The target is a bacterial HIRAN domain-containing protein.

Target sequence: MAVRAQRLIELHHSPVAGFQYHQGETVWSMLQTGMSLDLVREPDNAFDACAVRVDWQGHKLGYVPRTDNVFTCHLLDHGERVSAKILTLQTGNNPWDRIEIALFLAP

Starting minibinder: QNAEEEAFEYPYEAFRARLERLGGRNAREYDRRNRRRRYERAIRFIRRVIREIENDPEFRELLEFLKRLRAAFEKML

Predicted starting complex, target first:
């Protein structure tokens, strides 16, 4: 059905890999919990064919971690709608503690 | 340095991998365990979603796809 009520199935939570290396610090003050994130496939990524990029409003934040990305990768490649929301934000030295996201499937 | 190599899992796994890079056999075992871990986690996620939707007829096609995907991932272990 082209238009219907949104029903979200929570898949799992994850950090954003590589957050310190991309635009996350540049946009840090603009990020808030509950904001939507875009999950973008990078099938041509030389390091991981299952790479799933995490973007906020066109700004690259990093990736779904390699250990967590296989299911999401296959869902997206199958044509399923997978999205994410910012679950937590915190300062600190551990990149995996800076931002946690929740992934959702919207059948 | 590539962001995928700096993924959350790779910083912690990199510590163990540095200990193992001194021997090729240890590096090959690390690669095998890491691949297995990826599929084991994927299978856990799939099973949870299957349980959430298995009794909902609206999701019948998705359920069948997830069952096939789970079986495919199990063969990768």
């Amino acid at each position: 059905m082209a238009v219907r009520a949104q029903r979200l199935i929570e898949l799992h939570h994850s950090p954003v890999a590589g957050f310190q290396y991309h635009q996350g610090e540049t946009v840090w003050s603009m990020l808030q919990t509950g904001m939507s994130l875009d999950l973008v496939r990078e099938p041509d990524n030389a390091f991981d064919a299952c790479a799933v990029r995490v973007d906020w409003q066109g700004h690259k934040l990093g990736y779904v971690p390699r250990t967590d990305n296989v299911f999401t990768c296959h869902l997206l490649d199958h044509g399923e709608r997978v999205s994410a929301k910012i679950l937590t934000l915190q300062t600190g030295n551990n990149p995996w503690d800076r931002i946690e996201i929740a992934l959702f499937l919207a059948p | 340095q590539n962001a995928e190599e700096e993924a959350f899992e790779y910083p912690y796994e990199a510590f163990r991998a540095r200990l193992e890079r001194l021997g090729g056999r240890n590096a090959r075992e690390y690669d095998r365990r890491n691949r297995r871990r990826r599929y084991e986690r994927a299978i856990r996620f799939i099973r949870r979603v299957i349980r959430e939707i298995e009794n909902d007829p609206e999701f019948r096609e998705l359920l069948e796809f997830l069952k096939r995907l789970r079986a495919a991932f199990e063969k990768m272990l």

All structures and binding effects described here are predicted by computation, not measured.

## Mutant 1: positions 1, 7 and 65

From what the model says, Q1V+A7V+F65N likely has little effect on binding. In helix 1, V7 settles against target A17, while in helix 4, N65 trades packing on target H78 for a hydrogen bond to target E80. Position 1 makes no lasting contact. The binder shifts, losing a few contacts elsewhere, and the starting design remains the current lead.

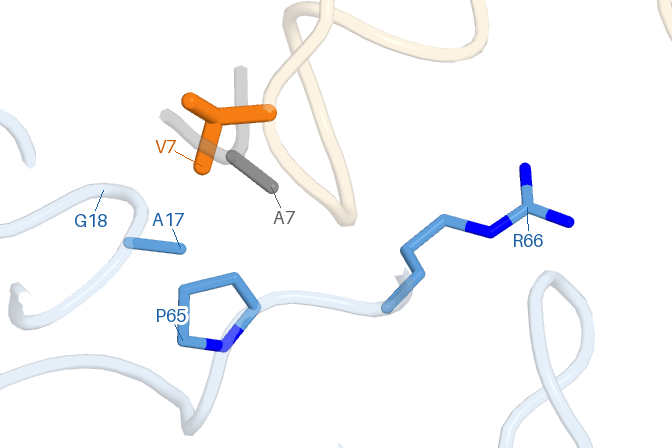
A7V, with the old side chain gray, the new one orange, and target A17, G18, P65 and R66 blue. Dashes in these pictures mark polar contacts in a single prediction; some don't hold up in repeat predictions, and the text doesn't count them.

## Mutant 2: positions 4, 10 and 38

With E4Q+Y10F+R38Q, the binder is predicted to bind less readily. R38, in helix 3, forms a salt bridge with target D48 and hydrogen bonds to target N69 and the R66 backbone. Of these links, the shorter, neutral glutamine keeps only the last. Q4 also releases target N45, F47 and Y63, so either loss could be responsible. Position 10 stays unengaged.

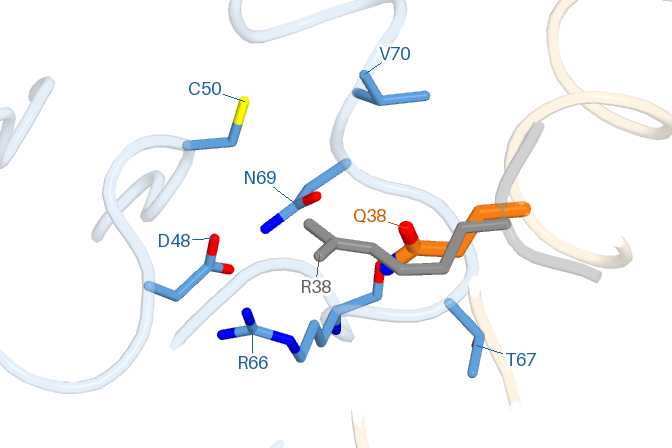
R38Q beside target D48, R66, T67 and N69.

## Mutant 3: positions 11 and 34

The P11S+N34F complex is modelled as about as tight as that of the current lead. The loop residue P11 rests on target W96, a contact that serine gives up, while F34 adds packing from helix 3 onto target R66 and T67. The pose shifts, and gain and loss may cancel.

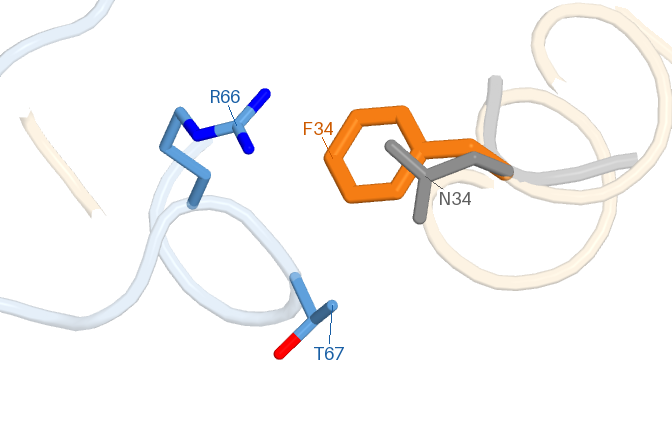
N34F beside target R66 and T67.

## Mutant 4: positions 8 and 9

What F8S+E9Q does to predicted binding is essentially nothing. F8 only grazes target A17 and P65, so its ring probably contributes little. Its helix 1 neighbor, on becoming glutamine, exchanges contact with target T67 for target A17.

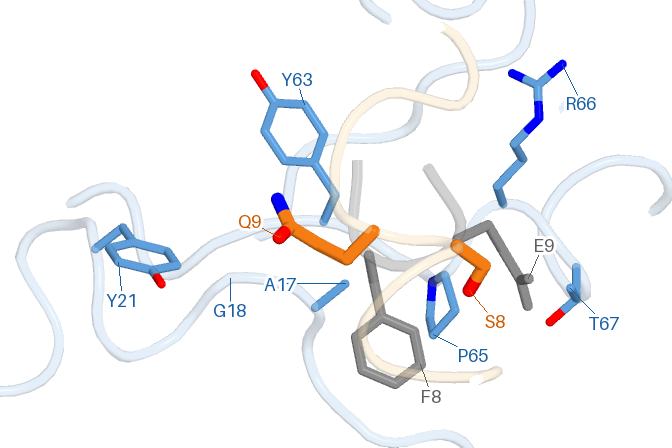
F8S+E9Q near target A17, P65 and T67, with the old binder laid onto the new pose.

## Mutant 5: positions 8, 65 and 66

Under F8E+F65W+L66Y, computed binding is largely unaffected. W65 keeps target H78 and reaches target L75, Y66 moves from target F71 to L75, and E8 finds no stable partner. This face of helix 4 appears to accept larger aromatics, in a shifted pose, without clear benefit.

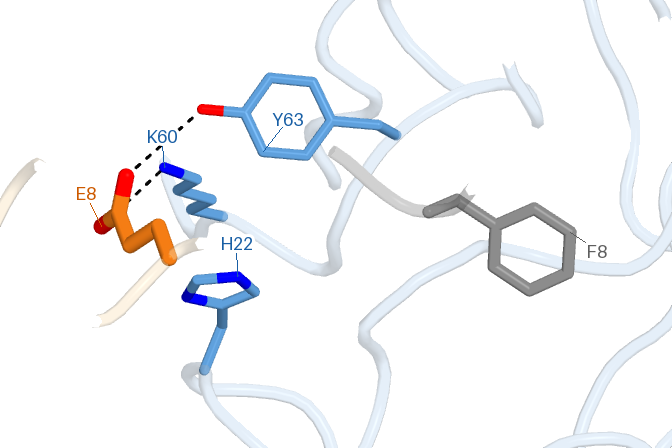
F8E with target H22, K60 and Y63, the old binder superimposed on the new pose.

## Mutant 6: positions 5, 15 and 73

According to the model, E5R+F15Y+F73Y likely enhances binding, and it becomes the current lead. In helix 4, Y73 retains packing on target V70 and H74, adds target F71, and hydrogen-bonds to the histidine. Y15, in helix 2, meets target R66, where phenylalanine had no firm contact. Position 5 moves from target F47 to W96, whose electron-rich ring suits arginine.

The binder also repositions, bringing its Y10 against target Y21 and its Y12 against target F47 and D48. No single substitution can be given the credit.

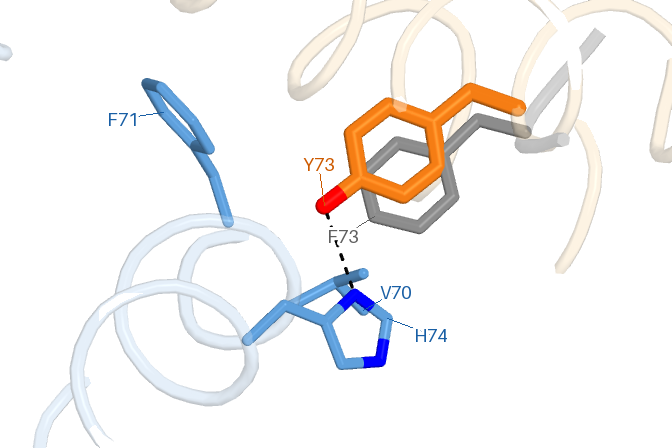
F73Y beside target V70, F71 and H74.

## Mutant 7: positions 45 and 48

Carrying F45Y+R48M in helix 3, the binder is expected to bind much as before. Y45 preserves ring packing on target H12, D68 and F71 and adds a hydrogen bond to the aspartate. M48 loses arginine's hydrogen bond to the target E10 backbone, plausibly offsetting that gain. Neither substitution is kept.

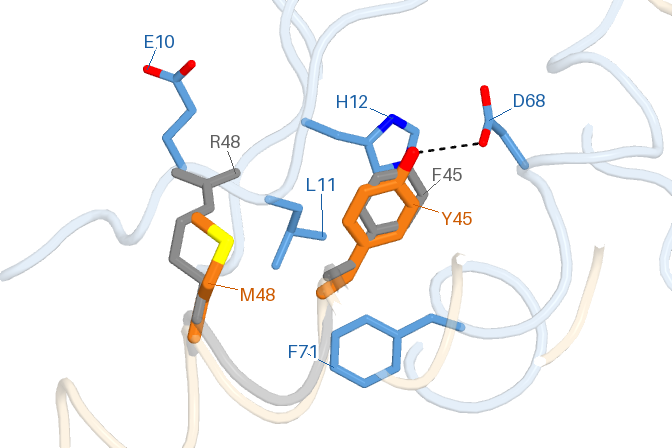
F45Y+R48M with target E10, H12, D68 and F71.

## Mutant 8: positions 42, 66 and 73

The A42T+L66F+Y73F complex is predicted to be less tight than that of the current lead. T42 and F66 both add packing around target F71, but F73 loses that ring and the hydrogen bond to target H74. The result is consistent with a useful tyrosine hydroxyl, although crowding by the two enlarged side chains could also contribute.

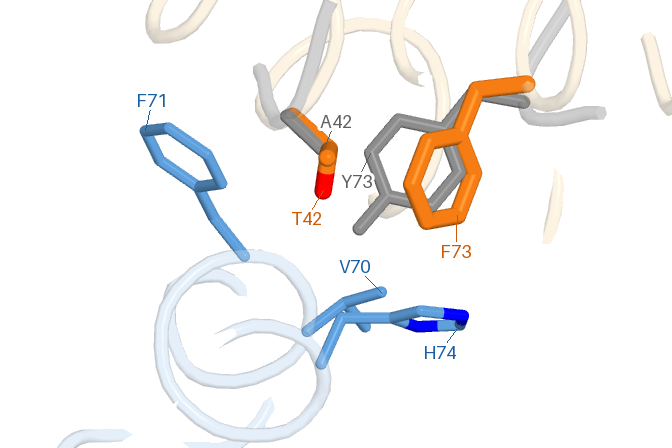
A42T+Y73F beside target V70, F71 and H74.

## Mutant 9: positions 1, 38 and 41

The effect of Q1S+R38E+R41K is to reduce predicted binding sharply. S1 remains free, and K41 preserves the salt bridge to target D68, which points to the charge reversal at position 38. E38 pairs with target R66 but forfeits target D48, N69 and V70. One new ion pair seems a poor replacement for arginine's network.

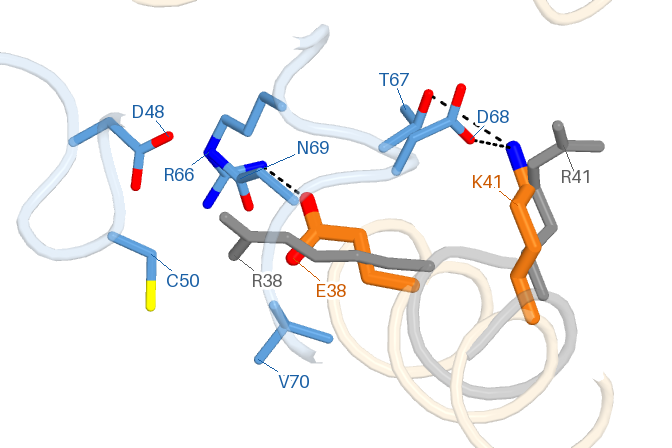
R38E+R41K among target D48, R66, D68 and N69.

## Mutant 10: positions 13, 38 and 69

Under E13R+R38I+L69A, modelled binding is worse. R13 lies against target F47 just as glutamate does. I38 still touches target R66 and V70, but its hydrocarbon side chain supplies none of arginine's polar links. In helix 4, A69 falls short of target F71 and H74, a second plausible cost.

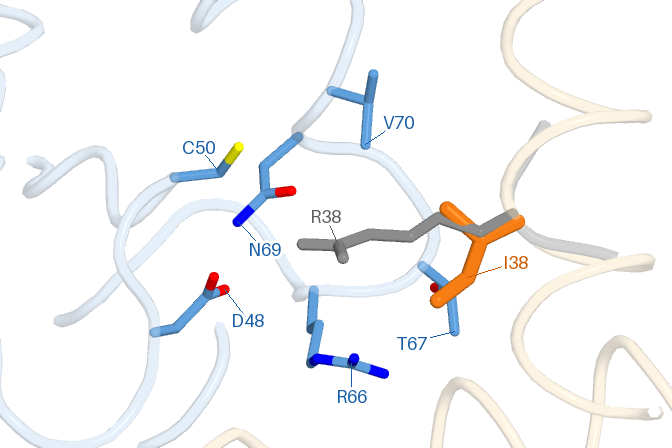
R38I with target D48, R66, N69 and V70.

## Mutant 11: positions 59 and 66

The model suggests that F59A+L66E diminishes binding. Trimming the loop residue F59 removes packing on target R7 and P107. E66 still contacts target F71, but it sets a carboxylate against a nonpolar ring, where shedding water is probably costly.

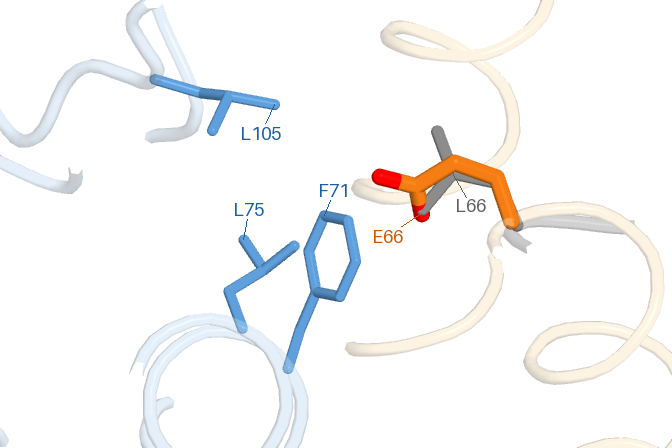
L66E beside target F71, L75 and L105.

## Mutant 12: positions 8 and 10

With F8A+Y10G, the binder is predicted to bind more readily, and this mutant becomes the current lead. F8 gives up target P15 and Y10 gives up target Y21, leaving only glancing contacts, while binder P11 takes over against Y21. The contacts alone do not explain the gain. Less bulk and a flexible glycine may let the loop after helix 1 sit more comfortably.

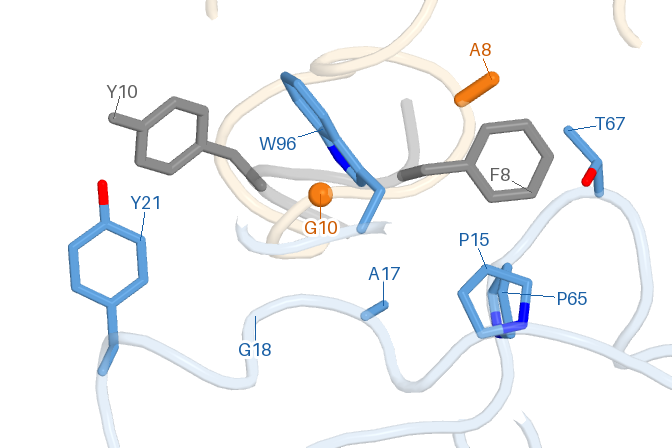
F8A+Y10G near target P15, Y21, P65 and W96.

## Mutant 13: positions 6, 45 and 46

The E6R+F45A+I46T complex is computed to be looser than that of the current lead. R6 leaves target W96, and A45 retains target F71 but no longer spans to target H12 and D68. T46 keeps its contact with target F71, though with a smaller, more polar surface. Binder P11 and Y12 also lose packing, so the cost may be spread widely.

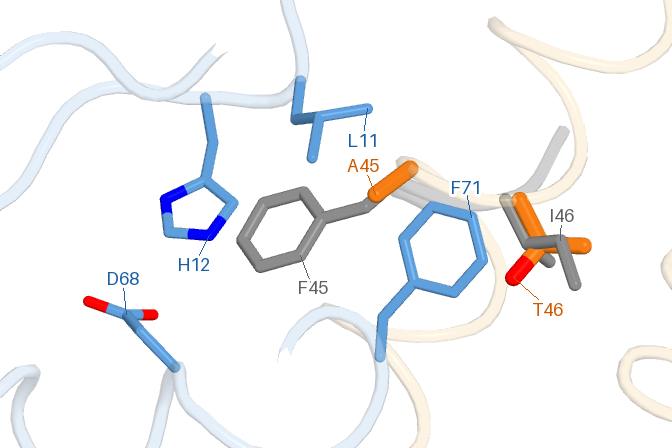
F45A+I46T with target L11, H12, D68 and F71.

## Mutant 14: positions 15 and 38

What Y15E+R38L does to predicted binding is reduce it greatly. E15 loses hold of target R66. L38 lies against target T67, D68 and V70 without arginine's salt bridge or hydrogen bonds, and the pose shifts. Both substitutions withdraw contacts from target R66, which may explain the size of the decline.

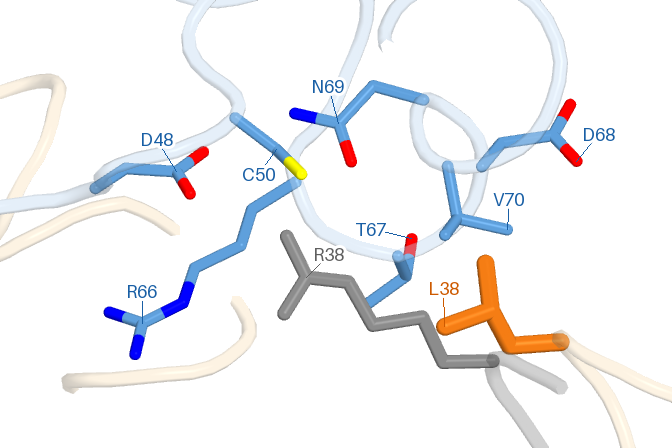
R38L among target D48, R66, T67, D68 and V70.

## Mutant 15: positions 12 and 65

Under Y12E+F65R, binding is expected to be worse. In the current lead, Y12 of helix 2 nestles among target D48, A51, Y63, P65 and R66, hydrogen-bonding to target N69 and the backbones of target V52 and V64. E12 manages only packing on target F47 and Y63. R65 exchanges target H78 for a salt bridge to target E80, which apparently cannot compensate.

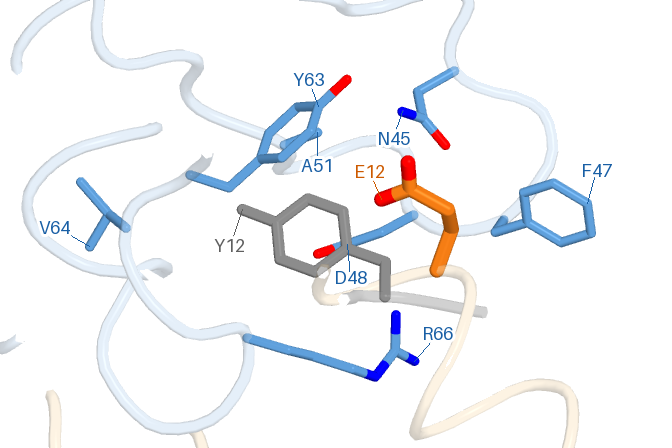
Y12E with target F47, D48, A51, Y63 and V64.

## Mutant 16: positions 38, 45 and 62

By the model's account, R38E+F45M+L62S likely weakens binding. E38 finds hydrogen bonds to the target backbone at N69 and V70, but it loses the bridge to target D48 and approaches the like charge of target D68. M45 keeps target H12 and F71, and S62 hydrogen-bonds to target E80. The new bonds in this shifted pose may be why the decline is milder than in the earlier R38E mutant.

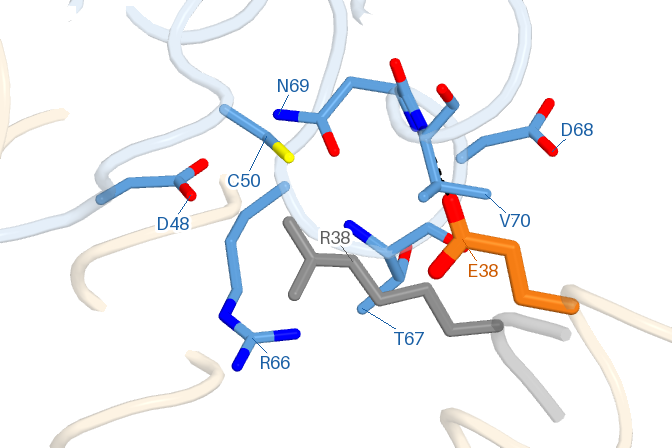
R38E beside target D48, D68, N69 and V70.

## Mutant 17: positions 9 and 49

With E9P+V49Y, the binder is predicted to bind far less readily. P9 abandons target P15 and W96, and proline may distort the end of helix 1. Binder R5 also leaves that tryptophan, and binder Y12 loses its bond to target N69. In helix 3, Y49 gains target L11 and L105, including a backbone hydrogen bond, but gives up target F71. Either substitution could be the main cause.

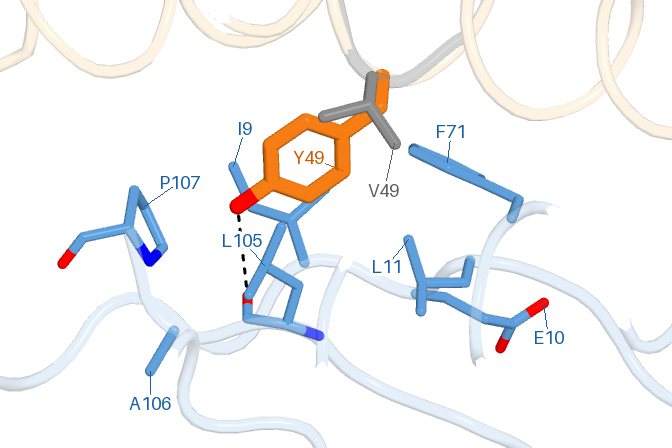
V49Y among target I9, L11, F71 and L105.

## Mutant 18: positions 9, 12 and 16

The E9V+Y12M+R16K complex is modelled as less tight than that of the current lead. M12 contacts target F47, D48 and R66 but makes none of tyrosine's hydrogen bonds, suggesting that hydrophobic bulk alone is insufficient here. The companions may share the blame: V9 loses target P15 and W96, and K16 loses a hydrogen bond to the target A46 backbone.

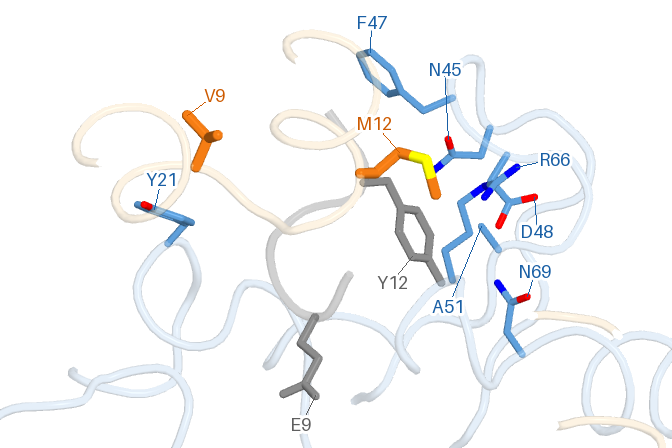
E9V+Y12M with target Y21, F47, D48, R66 and N69.

## The resulting design

The best design by prediction carries E5R+F15Y+F73Y and F8A+Y10G.

Final sequence: QNAEREAAEGPYEAYRARLERLGGRNAREYDRRNRRRRYERAIRFIRRVIREIENDPEFRELLEFLKRLRAAYEKML

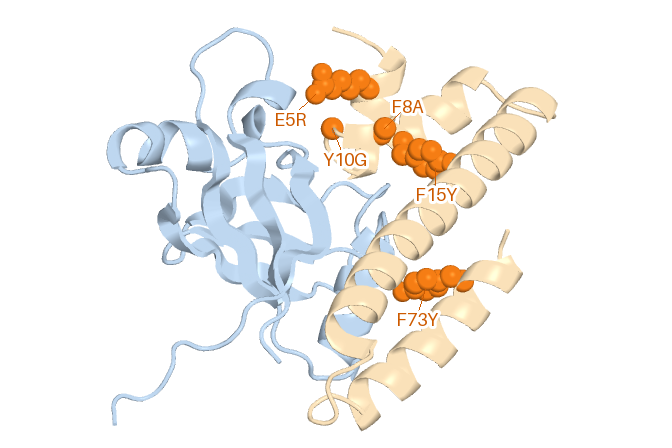
The final complex, with the target pale blue, the binder pale orange, and side chains that differ from the start as orange spheres.

## What the target asks of a binder

The predictions favor two anchors around target D48, R66 and N69: arginine at binder position 38, for its reach, charge and hydrogen bonds, and tyrosine at 12, for combined packing and hydrogen bonding. Every mutant replacing either fares worse, though always alongside other substitutions. Binder Y15 and a positive charge at 41, facing target D68, flank these anchors.

Around target V70, F71 and H74, the preference is for an aromatic ring at binder position 45, aliphatic side chains at 46, 49 and 69, a nonpolar one at 66, and tyrosine at 73. Binder F59 extends the packing to target P107. Near target Y21 and W96, the favored arrangement has small residues at binder positions 8 and 10, with R5, E6, E9 and P11 making the contacts.

The same predictions argue against acidic or purely nonpolar residues at 12 and 38 and, more tentatively, against charge at 66, proline at 9, a bulky ring at 49, and alanine at 45, 59 or 69.